Designing a minibinder against a bacterial polyhydroxyalkanoic acid synthase

The starting design is an 85-residue, three-helix minibinder lying against a mostly helical surface of a bacterial polyhydroxyalkanoic acid synthase.

Target sequence, possibly a single domain: MHIQVPYKHSKDKLDAYNKTKSIITSDYFNQWDVEVEIECAEEHPRIIVQGSGFRLQVNFEETSCEAYLELGLKYKLFQGIIEKKITNELSRKL

Starting design: DEEEERLEDEEEDEKARKELDELYEEFQAARAKAGDDEEAKEKVKELFKRLMELMKRVAQMIAGMSKKDLANLIRFASPDFPVDN

Modelled complex:
Amino acid sequence: MHIQVPYKHSKDKLDAYNKTKSIITSDYFNQWDVEVEIECAEEHPRIIVQGSGFRLQVNFEETSCEAYLELGLKYKLFQGIIEKKITNELSRKL
Amino acid sequence: DEEEERLEDEEEDEKARKELDELYEEFQAARAKAGDDEEAKEKVKELFKRLMELMKRVAQMIAGMSKKDLANLIRFASPDFPVDN
Repeated sequence: MHIQVPYKHSKDKLDAYNKTKSIITSDYFNQWDVEVEIECAEEHPRIIVQGSGFRLQVNFEETSCEAYLELGLKYKLFQGIIEKKITNELSRKL
Repeated sequence: DEEEERLEDEEEDEKARKELDELYEEFQAARAKAGDDEEAKEKVKELFKRLMELMKRVAQMIAGMSKKDLANLIRFASPDFPVDN
């Protein structure tokens, strides 16, 4: 599943990456008791979050954030809700 | 008859997904139109309650879905939820 969000509040791809990196932390997920593995690669820039039943890869392009979401069987029926919520939240912040 | 059961499961899954998507769209549309009107805000709360109940029913169809997974999804869908990561 592919989500595209043009920047509205970010100066450039690095600014958008840094904003997202400061929000997407293990501590953020730990308060929900959700275990994730987070890979942050400033050289792209890119963030990858791997959790139980989902994988989110966020690529920060020149003018837009490109997010790719993979859902396992337990979340598959909720795909529409998850996609719409992620799109709206990213659009508000980036 | 495994094939018949599998086809019925797929039909039930598709129906459940459509019901969820339709109710979520109705909820989001009501939320977008609400503004400061207290009666409209109450409608949004009612739609979210219906959404939570539907999510609970659908989660019962999913063998790998824990109570915690469901609670997280409901909070994620909530209008008061902080921005997603």

Its first two helices cover target Leu77, Phe78 and Ile81, while the third reaches target Asp33, Ile82 and Lys85. All structures and binding effects here are computed by a model, not measured. Mutations are always in the binder, and each variant is compared with the baseline, the best design so far.

Problem. What follows from changing aspartate 13 to phenylalanine, arginine 17 to lysine, alanine 77 to arginine and valine 83 to alanine? The first two touch target Leu77, Ala77 grazes target Ile81 and Lys85, and Val83 meets target Lys93.

Solution. Binding is predicted to weaken greatly, with no reliable pose. Arg77 may repel target Lys85, though no mutation is tested alone.

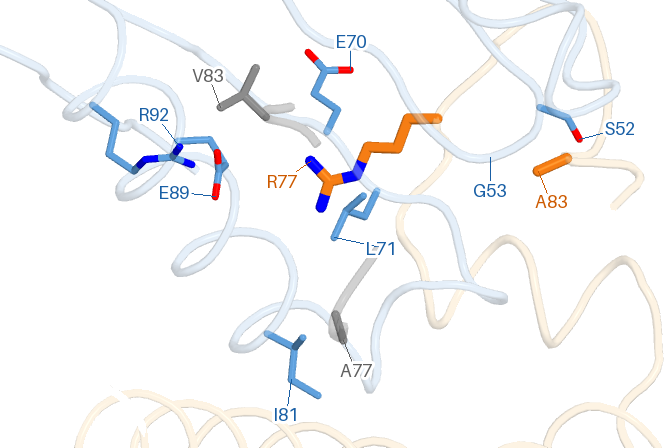
Alanine 77 to arginine and valine 83 to alanine, overlaid on the baseline pose, with old side chains gray, new ones orange and target residues, including Ile81, Glu89 and Arg92, blue. The close-ups each come from a single predicted structure, whose polar contacts are dashed; the text counts only contacts that most of the models share.

Problem. How does a variant fare with methionine 65 to glutamate, lysine 68 to arginine, leucine 73 to proline and aspartate 84 to leucine? Binder Met65 and Leu73 share target Tyr75 and Phe78, Lys68 pairs with target Asp33, and Asp84 has no stable partner.

Solution. It is predicted to bind far more weakly, and its placement is uncertain. Proline may disrupt helix 3, and glutamate probably suits the aromatic patch poorly.

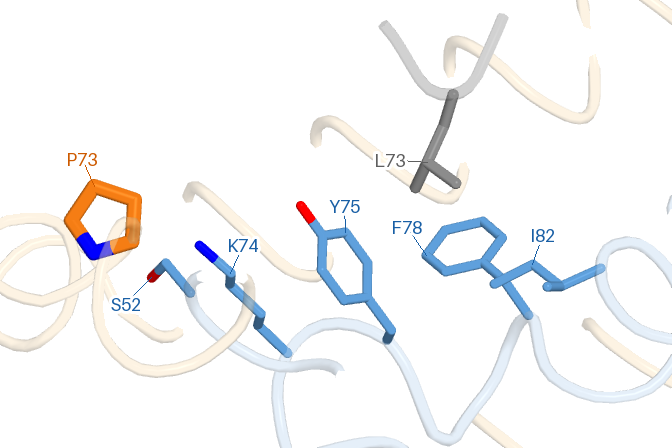
Leucine 73 to proline, overlaid on the baseline pose by target Tyr75, Phe78 and Ile82.

Problem. What about arginine 17 to lysine, isoleucine 62 to phenylalanine, phenylalanine 81 to serine and asparagine 85 to serine? Arg17 touches target Leu77, Ile62 target Lys74 and Leu77, and Phe81 target Trp32; Asn85 lacks a partner.

Solution. These mutations are predicted to weaken binding. Lys17 and Phe62 retain target Leu77, but Phe62 loses target Lys74, Ser81 only brushes target Trp32, and Lys68 loses a hydrogen bond to target Asp33. Reduced packing may be responsible.

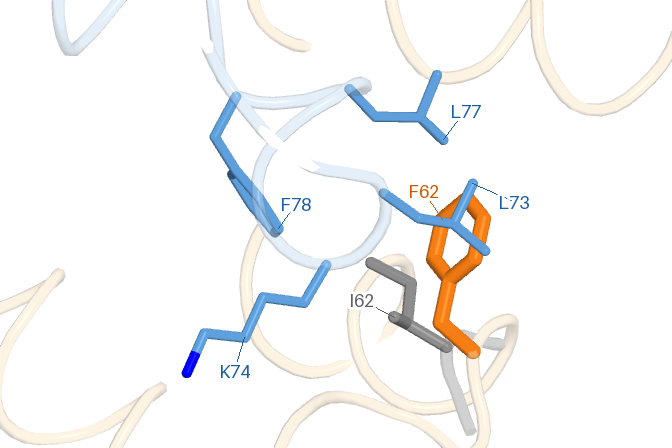
Isoleucine 62 to phenylalanine beside target Lys74 and Leu77.

Problem. What comes of leucine 20 to lysine, tyrosine 24 to tryptophan, glutamate 25 to aspartate and lysine 68 to isoleucine? Leu20 covers target Phe78 and Ile81, and Tyr24 target Ile81 and Lys84. Glu25 and Lys68 form salt bridges with target Lys84 and Asp33, respectively.

Solution. Much weaker binding is predicted, without a dependable structure. Plausible costs are a charge on the hydrophobic patch and a lost salt bridge.

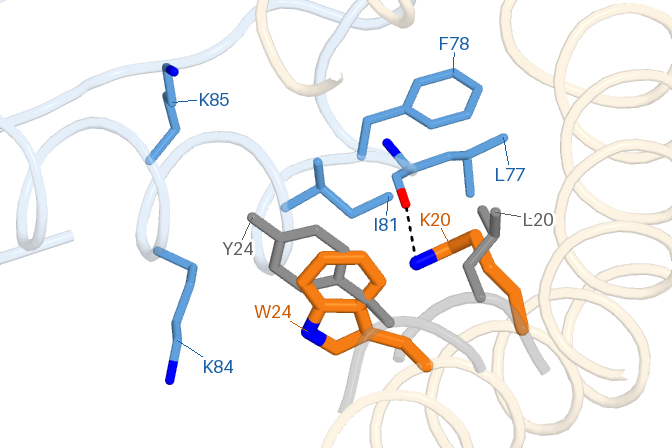
Leucine 20 to lysine and tyrosine 24 to tryptophan near target Phe78, Ile81 and Lys84.

Problem. What happens with leucine 20 to phenylalanine, methionine 55 to glutamate, methionine 65 to glutamine and alanine 77 to tyrosine? The first three contact target Phe78, while Ala77 skims target Ile81 and Lys85.

Solution. The set is predicted to weaken binding sharply, leaving the pose unresolved. Target Phe78 probably prefers the methionines to polar neighbors.

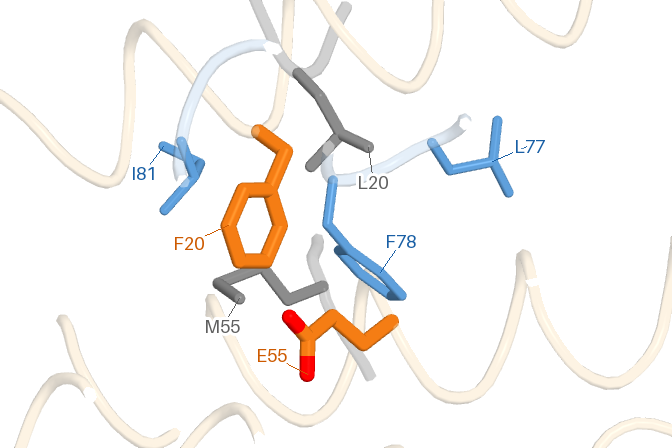
Leucine 20 to phenylalanine and methionine 55 to glutamate around target Leu77, Phe78 and Ile81.

Problem. How does binding respond to leucine 20 to tyrosine, methionine 65 to asparagine, arginine 75 to phenylalanine and phenylalanine 81 to leucine? The first two touch target Phe78 and the others target Trp32, Arg75 only faintly.

Solution. It is predicted to weaken greatly. No trustworthy contacts emerge, but polar groups beside target Phe78 may again be costly.

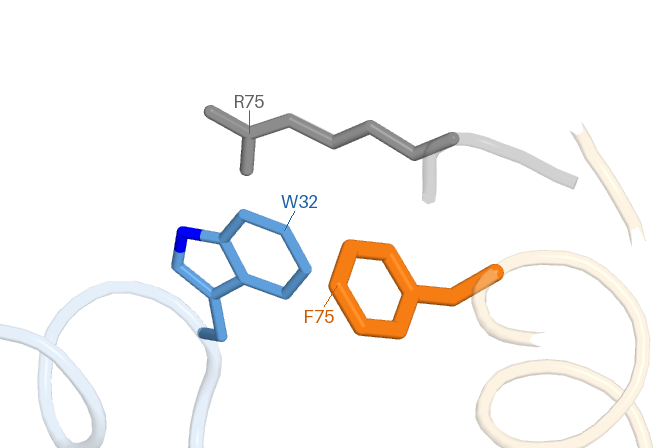
Arginine 75 to phenylalanine, overlaid on the baseline pose by target Trp32.

Problem. What results from leucine 20 to isoleucine, leucine 51 to glutamine, lysine 68 to valine and phenylalanine 76 to tyrosine? Leu20 and, marginally, Leu51 touch target Ile81, Lys68 pairs with target Asp33, and Phe76 rests on target Ile82 and Lys85.

Solution. The variant is predicted to bind much more weakly and cannot be placed reliably. Losing the salt bridge may contribute, since valine has no charge.

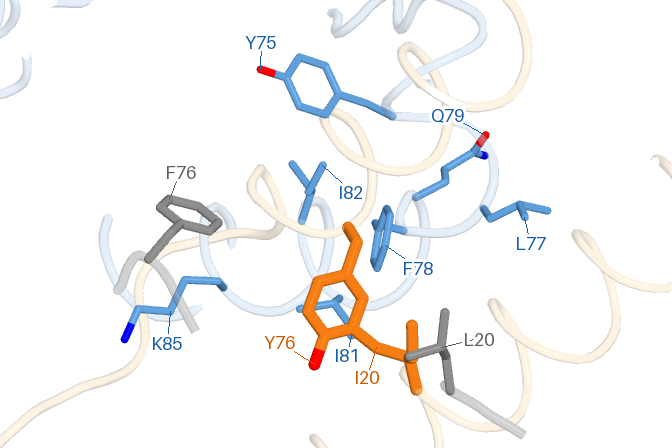
Phenylalanine 76 to tyrosine and leucine 20 to isoleucine, overlaid on the baseline pose by target Phe78, Ile81 and Ile82.

Problem. What about tyrosine 24 to arginine, glutamine 28 to asparagine, phenylalanine 76 to tyrosine and asparagine 85 to methionine? Tyr24 meets target Ile81 and Lys84, Gln28 grazes target Asn88, Phe76 meets target Ile82 and Lys85, and Asn85 is unengaged.

Solution. Predicted binding weakens steeply, with no clear pose. Arg24 may repel target Lys84, and Tyr76 might bury an unpaired hydroxyl.

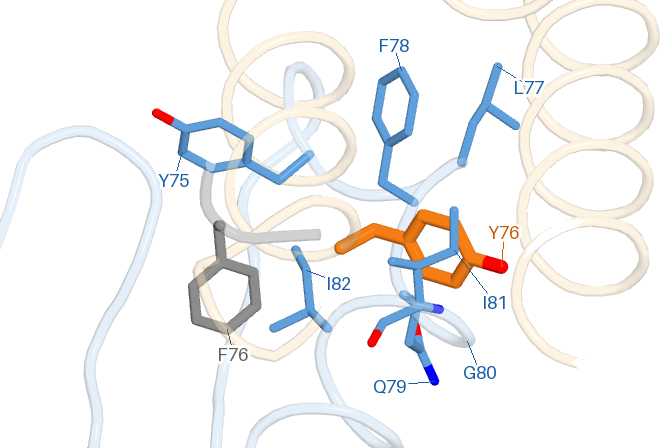
Phenylalanine 76 to tyrosine, overlaid on the baseline pose by target Phe78, Ile81 and Ile82.

Problem. What is the effect of aspartate 13 to glutamate, leucine 20 to valine, glutamine 28 to asparagine and aspartate 69 to glutamate? In order, these touch target Leu77, Phe78 with Ile81, Asn88 (lightly) and Lys74.

Solution. Predicted binding is essentially unchanged, so the baseline stays. Glu13, Val20 and Glu69 keep their partners while Asn28 disengages. Contacts shift elsewhere, but conserving charge and hydrophobicity seems sufficient here.

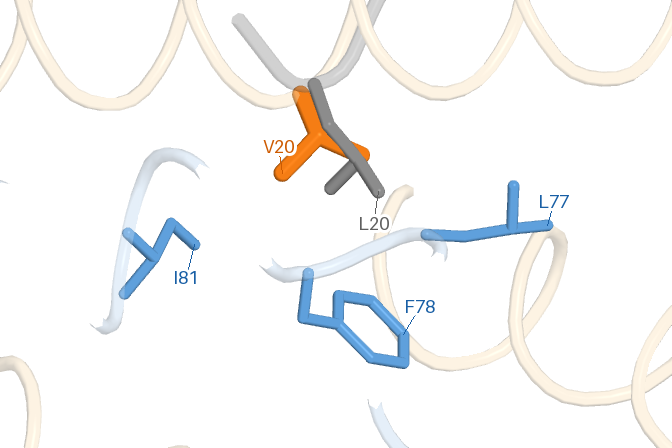
Leucine 20 to valine beside target Leu77, Phe78 and Ile81.

Problem. What follows from aspartate 21 to asparagine, glycine 64 to methionine, aspartate 69 to glutamate and phenylalanine 76 to tryptophan? Asp21 skims target Gly80 and Ile81, Gly64 grazes target Lys74, Asp69 pairs with that lysine, and Phe76 meets target Ile82 and Lys85.

Solution. This variant is predicted to bind more tightly, and all four mutations enter the baseline. Trp76 keeps the old partners, adds target Trp32 and Ile86, and hydrogen-bonds to target Tyr28. Met64 lies against target Leu73 and Lys74. The larger ring, with its NH donor, and the added loop packing may both help.

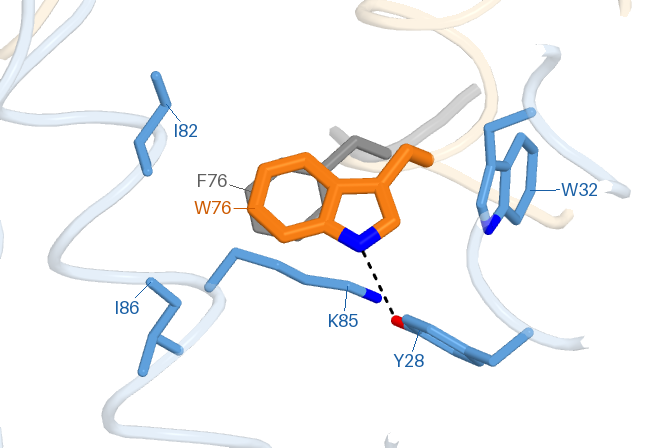
Phenylalanine 76 to tryptophan among target Tyr28, Trp32, Ile82, Lys85 and Ile86.

Problem. What happens with aspartate 13 to alanine, tyrosine 24 to methionine, glutamate 25 to glutamine and leucine 73 to histidine? Their respective target partners are Leu77, Ile81 with Lys84, Lys84 again, and Phe78.

Solution. Together they are predicted to weaken binding severely, and the pose is uncertain. Removing Glu25's salt bridge and placing polar histidine by target Phe78 are possible causes.

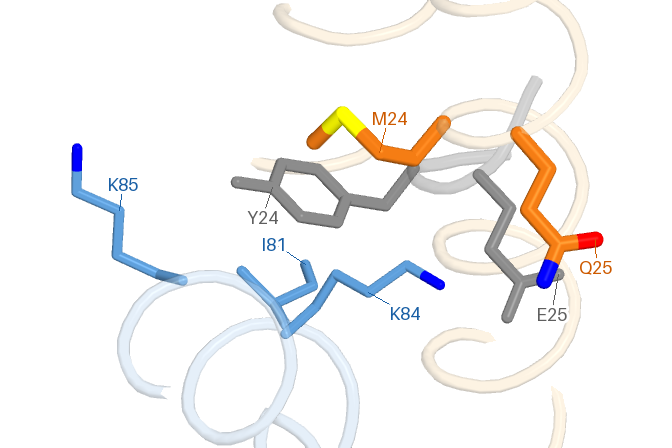
Tyrosine 24 to methionine and glutamate 25 to glutamine, overlaid on the baseline pose by target Ile81, Lys84 and Lys85.

Problem. What comes of aspartate 13 to methionine, valine 58 to leucine, alanine 59 to lysine and arginine 75 to phenylalanine? Asp13 touches target Leu77, and Val58 target Leu77 and Phe78. Ala59 and Arg75 brush target Phe78 and Trp32, respectively.

Solution. Far weaker binding is predicted, without a credible pose. Extra bulk and charge on helix 2 may crowd the hydrophobic patch.

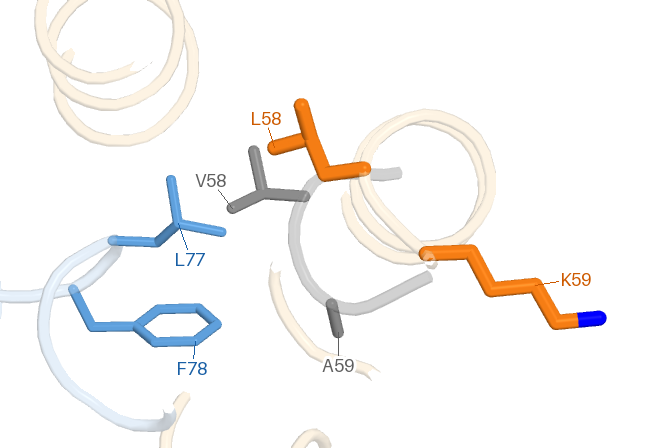
Valine 58 to leucine and alanine 59 to lysine near target Leu77 and Phe78.

Problem. How does a variant fare with leucine 20 to alanine, valine 58 to tryptophan, isoleucine 62 to methionine and methionine 64 to valine? The first three collectively cover target Leu77, Phe78 and Ile81, while Met64 covers target Leu73 and Lys74.

Solution. It is predicted to bind far more weakly. Its contacts are unresolved, but Ala20 may leave a gap and Trp58 may not fit.

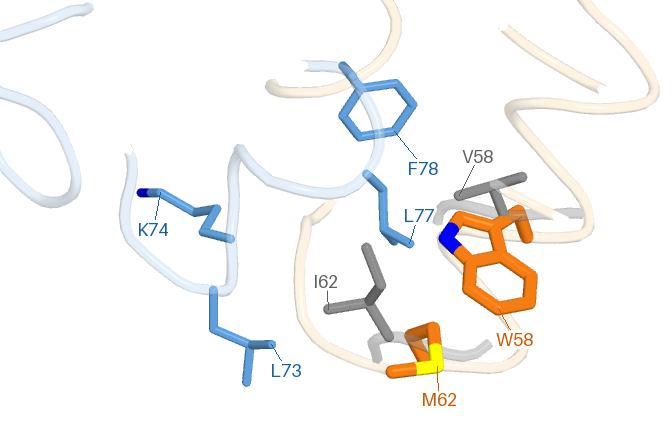
Isoleucine 62 to methionine and valine 58 to tryptophan near target Lys74, Leu77 and Phe78.

Problem. What about alanine 16 to glutamine, leucine 20 to valine, asparagine 72 to isoleucine and tryptophan 76 to aspartate? Ala16 grazes target Leu77, Leu20 covers target Phe78 and Ile81, Asn72 hydrogen-bonds to target Trp32 and Asp33, and Trp76 nestles by target Tyr28 and Ile82.

Solution. Binding is predicted to weaken drastically, with no reliable placement. Val20 appears tolerated in an earlier variant, so suspicion falls on the lost ring and hydrogen bonds of helix 3.

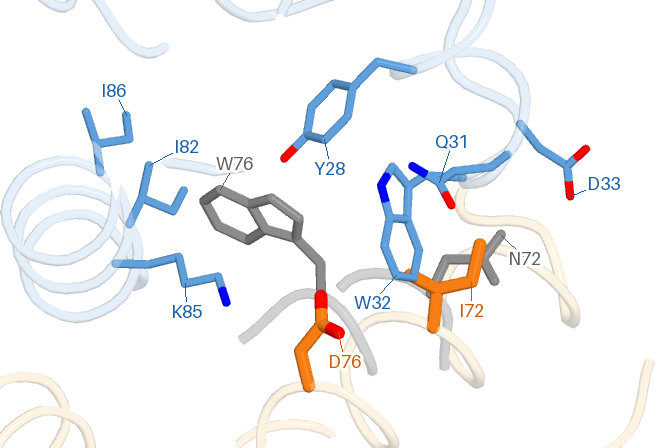
Tryptophan 76 to aspartate and asparagine 72 to isoleucine, overlaid on the baseline pose by target Tyr28, Trp32 and Asp33.

Problem. What results from leucine 23 to isoleucine, glutamine 28 to leucine, lysine 43 to alanine and proline 79 to serine? Leu23 and Lys43 lack stable target contacts, Gln28 skims target Asn88, and Pro79 skims target Lys85.

Solution. The mutations are predicted to strengthen binding, and all are carried forward. Leu28 rests on target Lys84, and Ser79 hydrogen-bonds to target Lys85 through both backbone and side chain. These contacts may explain the gain, although Ile23 and Ala43 could act indirectly.

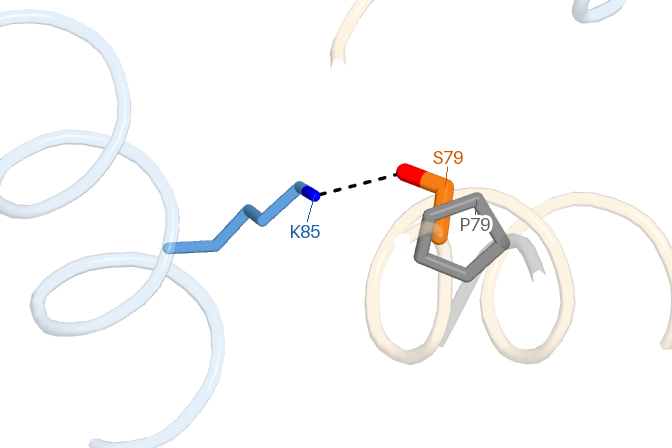
Proline 79 to serine beside target Lys85.

Problem. What is the effect of tyrosine 24 to phenylalanine, methionine 64 to glycine, methionine 65 to valine and proline 82 to glutamate? Tyr24 meets target Ile81 and Lys84, the methionines span target Leu73, Lys74, Tyr75 and Phe78, and Pro82 brushes target Arg92 and Lys93.

Solution. The variant is predicted to bind much more weakly. Phe24 keeps both partners, but Gly64 only grazes target Lys74, Val65 loses target Tyr75 and Phe78, and Glu82 disengages. Lost methionine packing is a likely cause.

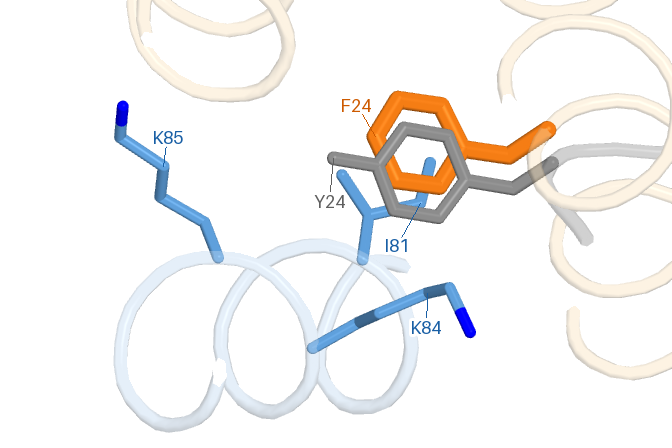
Tyrosine 24 to phenylalanine beside target Ile81, Lys84 and Lys85.

Problem. What happens with tyrosine 24 to phenylalanine, methionine 61 to arginine, alanine 77 to leucine and serine 78 to glycine? Tyr24 meets target Ile81 and Lys84, Met61 grazes target Leu77, Ala77 skims target Ile81 and Lys85, and Ser78 now lacks a stable partner.

Solution. Binding is predicted to strengthen, and all four mutations are kept. Leu77 settles on target Ile81 and Lys85, and Phe24 also reaches that lysine, while Arg61 and Gly78 remain peripheral. Leucine plausibly fills space that alanine leaves empty. Phe24 also occurs in the preceding variant, so its own contribution is unclear.

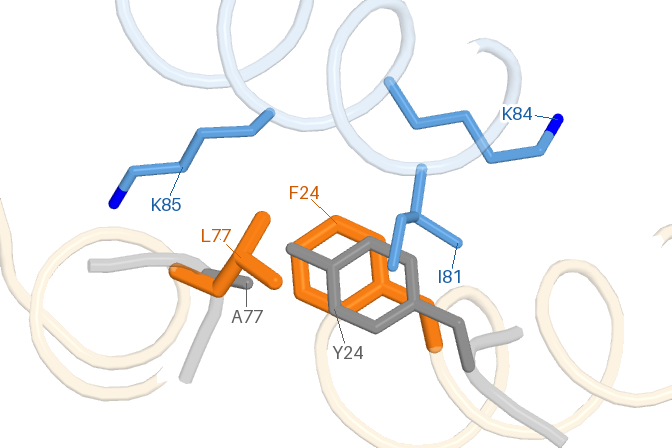
Tyrosine 24 to phenylalanine and alanine 77 to leucine beside target Ile81, Lys84 and Lys85.

This last variant is the best overall, with a confidently modelled interface, and is predicted to bind far more tightly than the starting design.

Final design: DEEEERLEDEEEDEKARKELNEIFEEFLAARAKAGDDEEAKEAVKELFKRLMELMKRVAQRIAMMSKKELANLIRWLGSDFPVDN

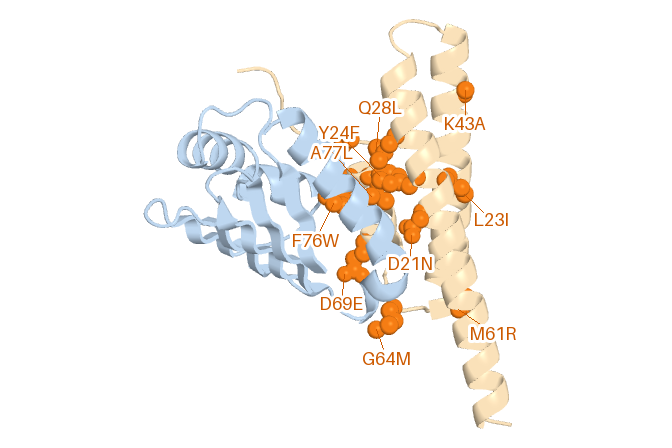
The final complex, with the target pale blue, the binder pale orange and side chains that differ from the start as orange spheres.

Because mutations come in groups, lessons about single positions are inferences. The predictions favor hydrophobic cover for target Leu77, Phe78 and Ile81, supplied by binder Leu20, Met55, Val58, Met65, Leu73 and Leu77, with phenylalanine or tyrosine at position 24 and Met64 alongside. They also favor binder Trp76 between target Tyr28, Trp32 and Ile82. In the final model, binder Phe81 extends the packing to target Ile23 and Leu90.

Around this core, the favored binder offers matched polar groups: Glu25, Lys68 and Glu69 pair with target Lys84, Asp33 and Lys74, while Asn72 and Ser79 supply hydrogen bonds. The predictions argue against putting polar or charged side chains on the hydrophobic patch, enlarging position 58, shortening the loop methionines, removing salt bridges or placing proline within helix 3.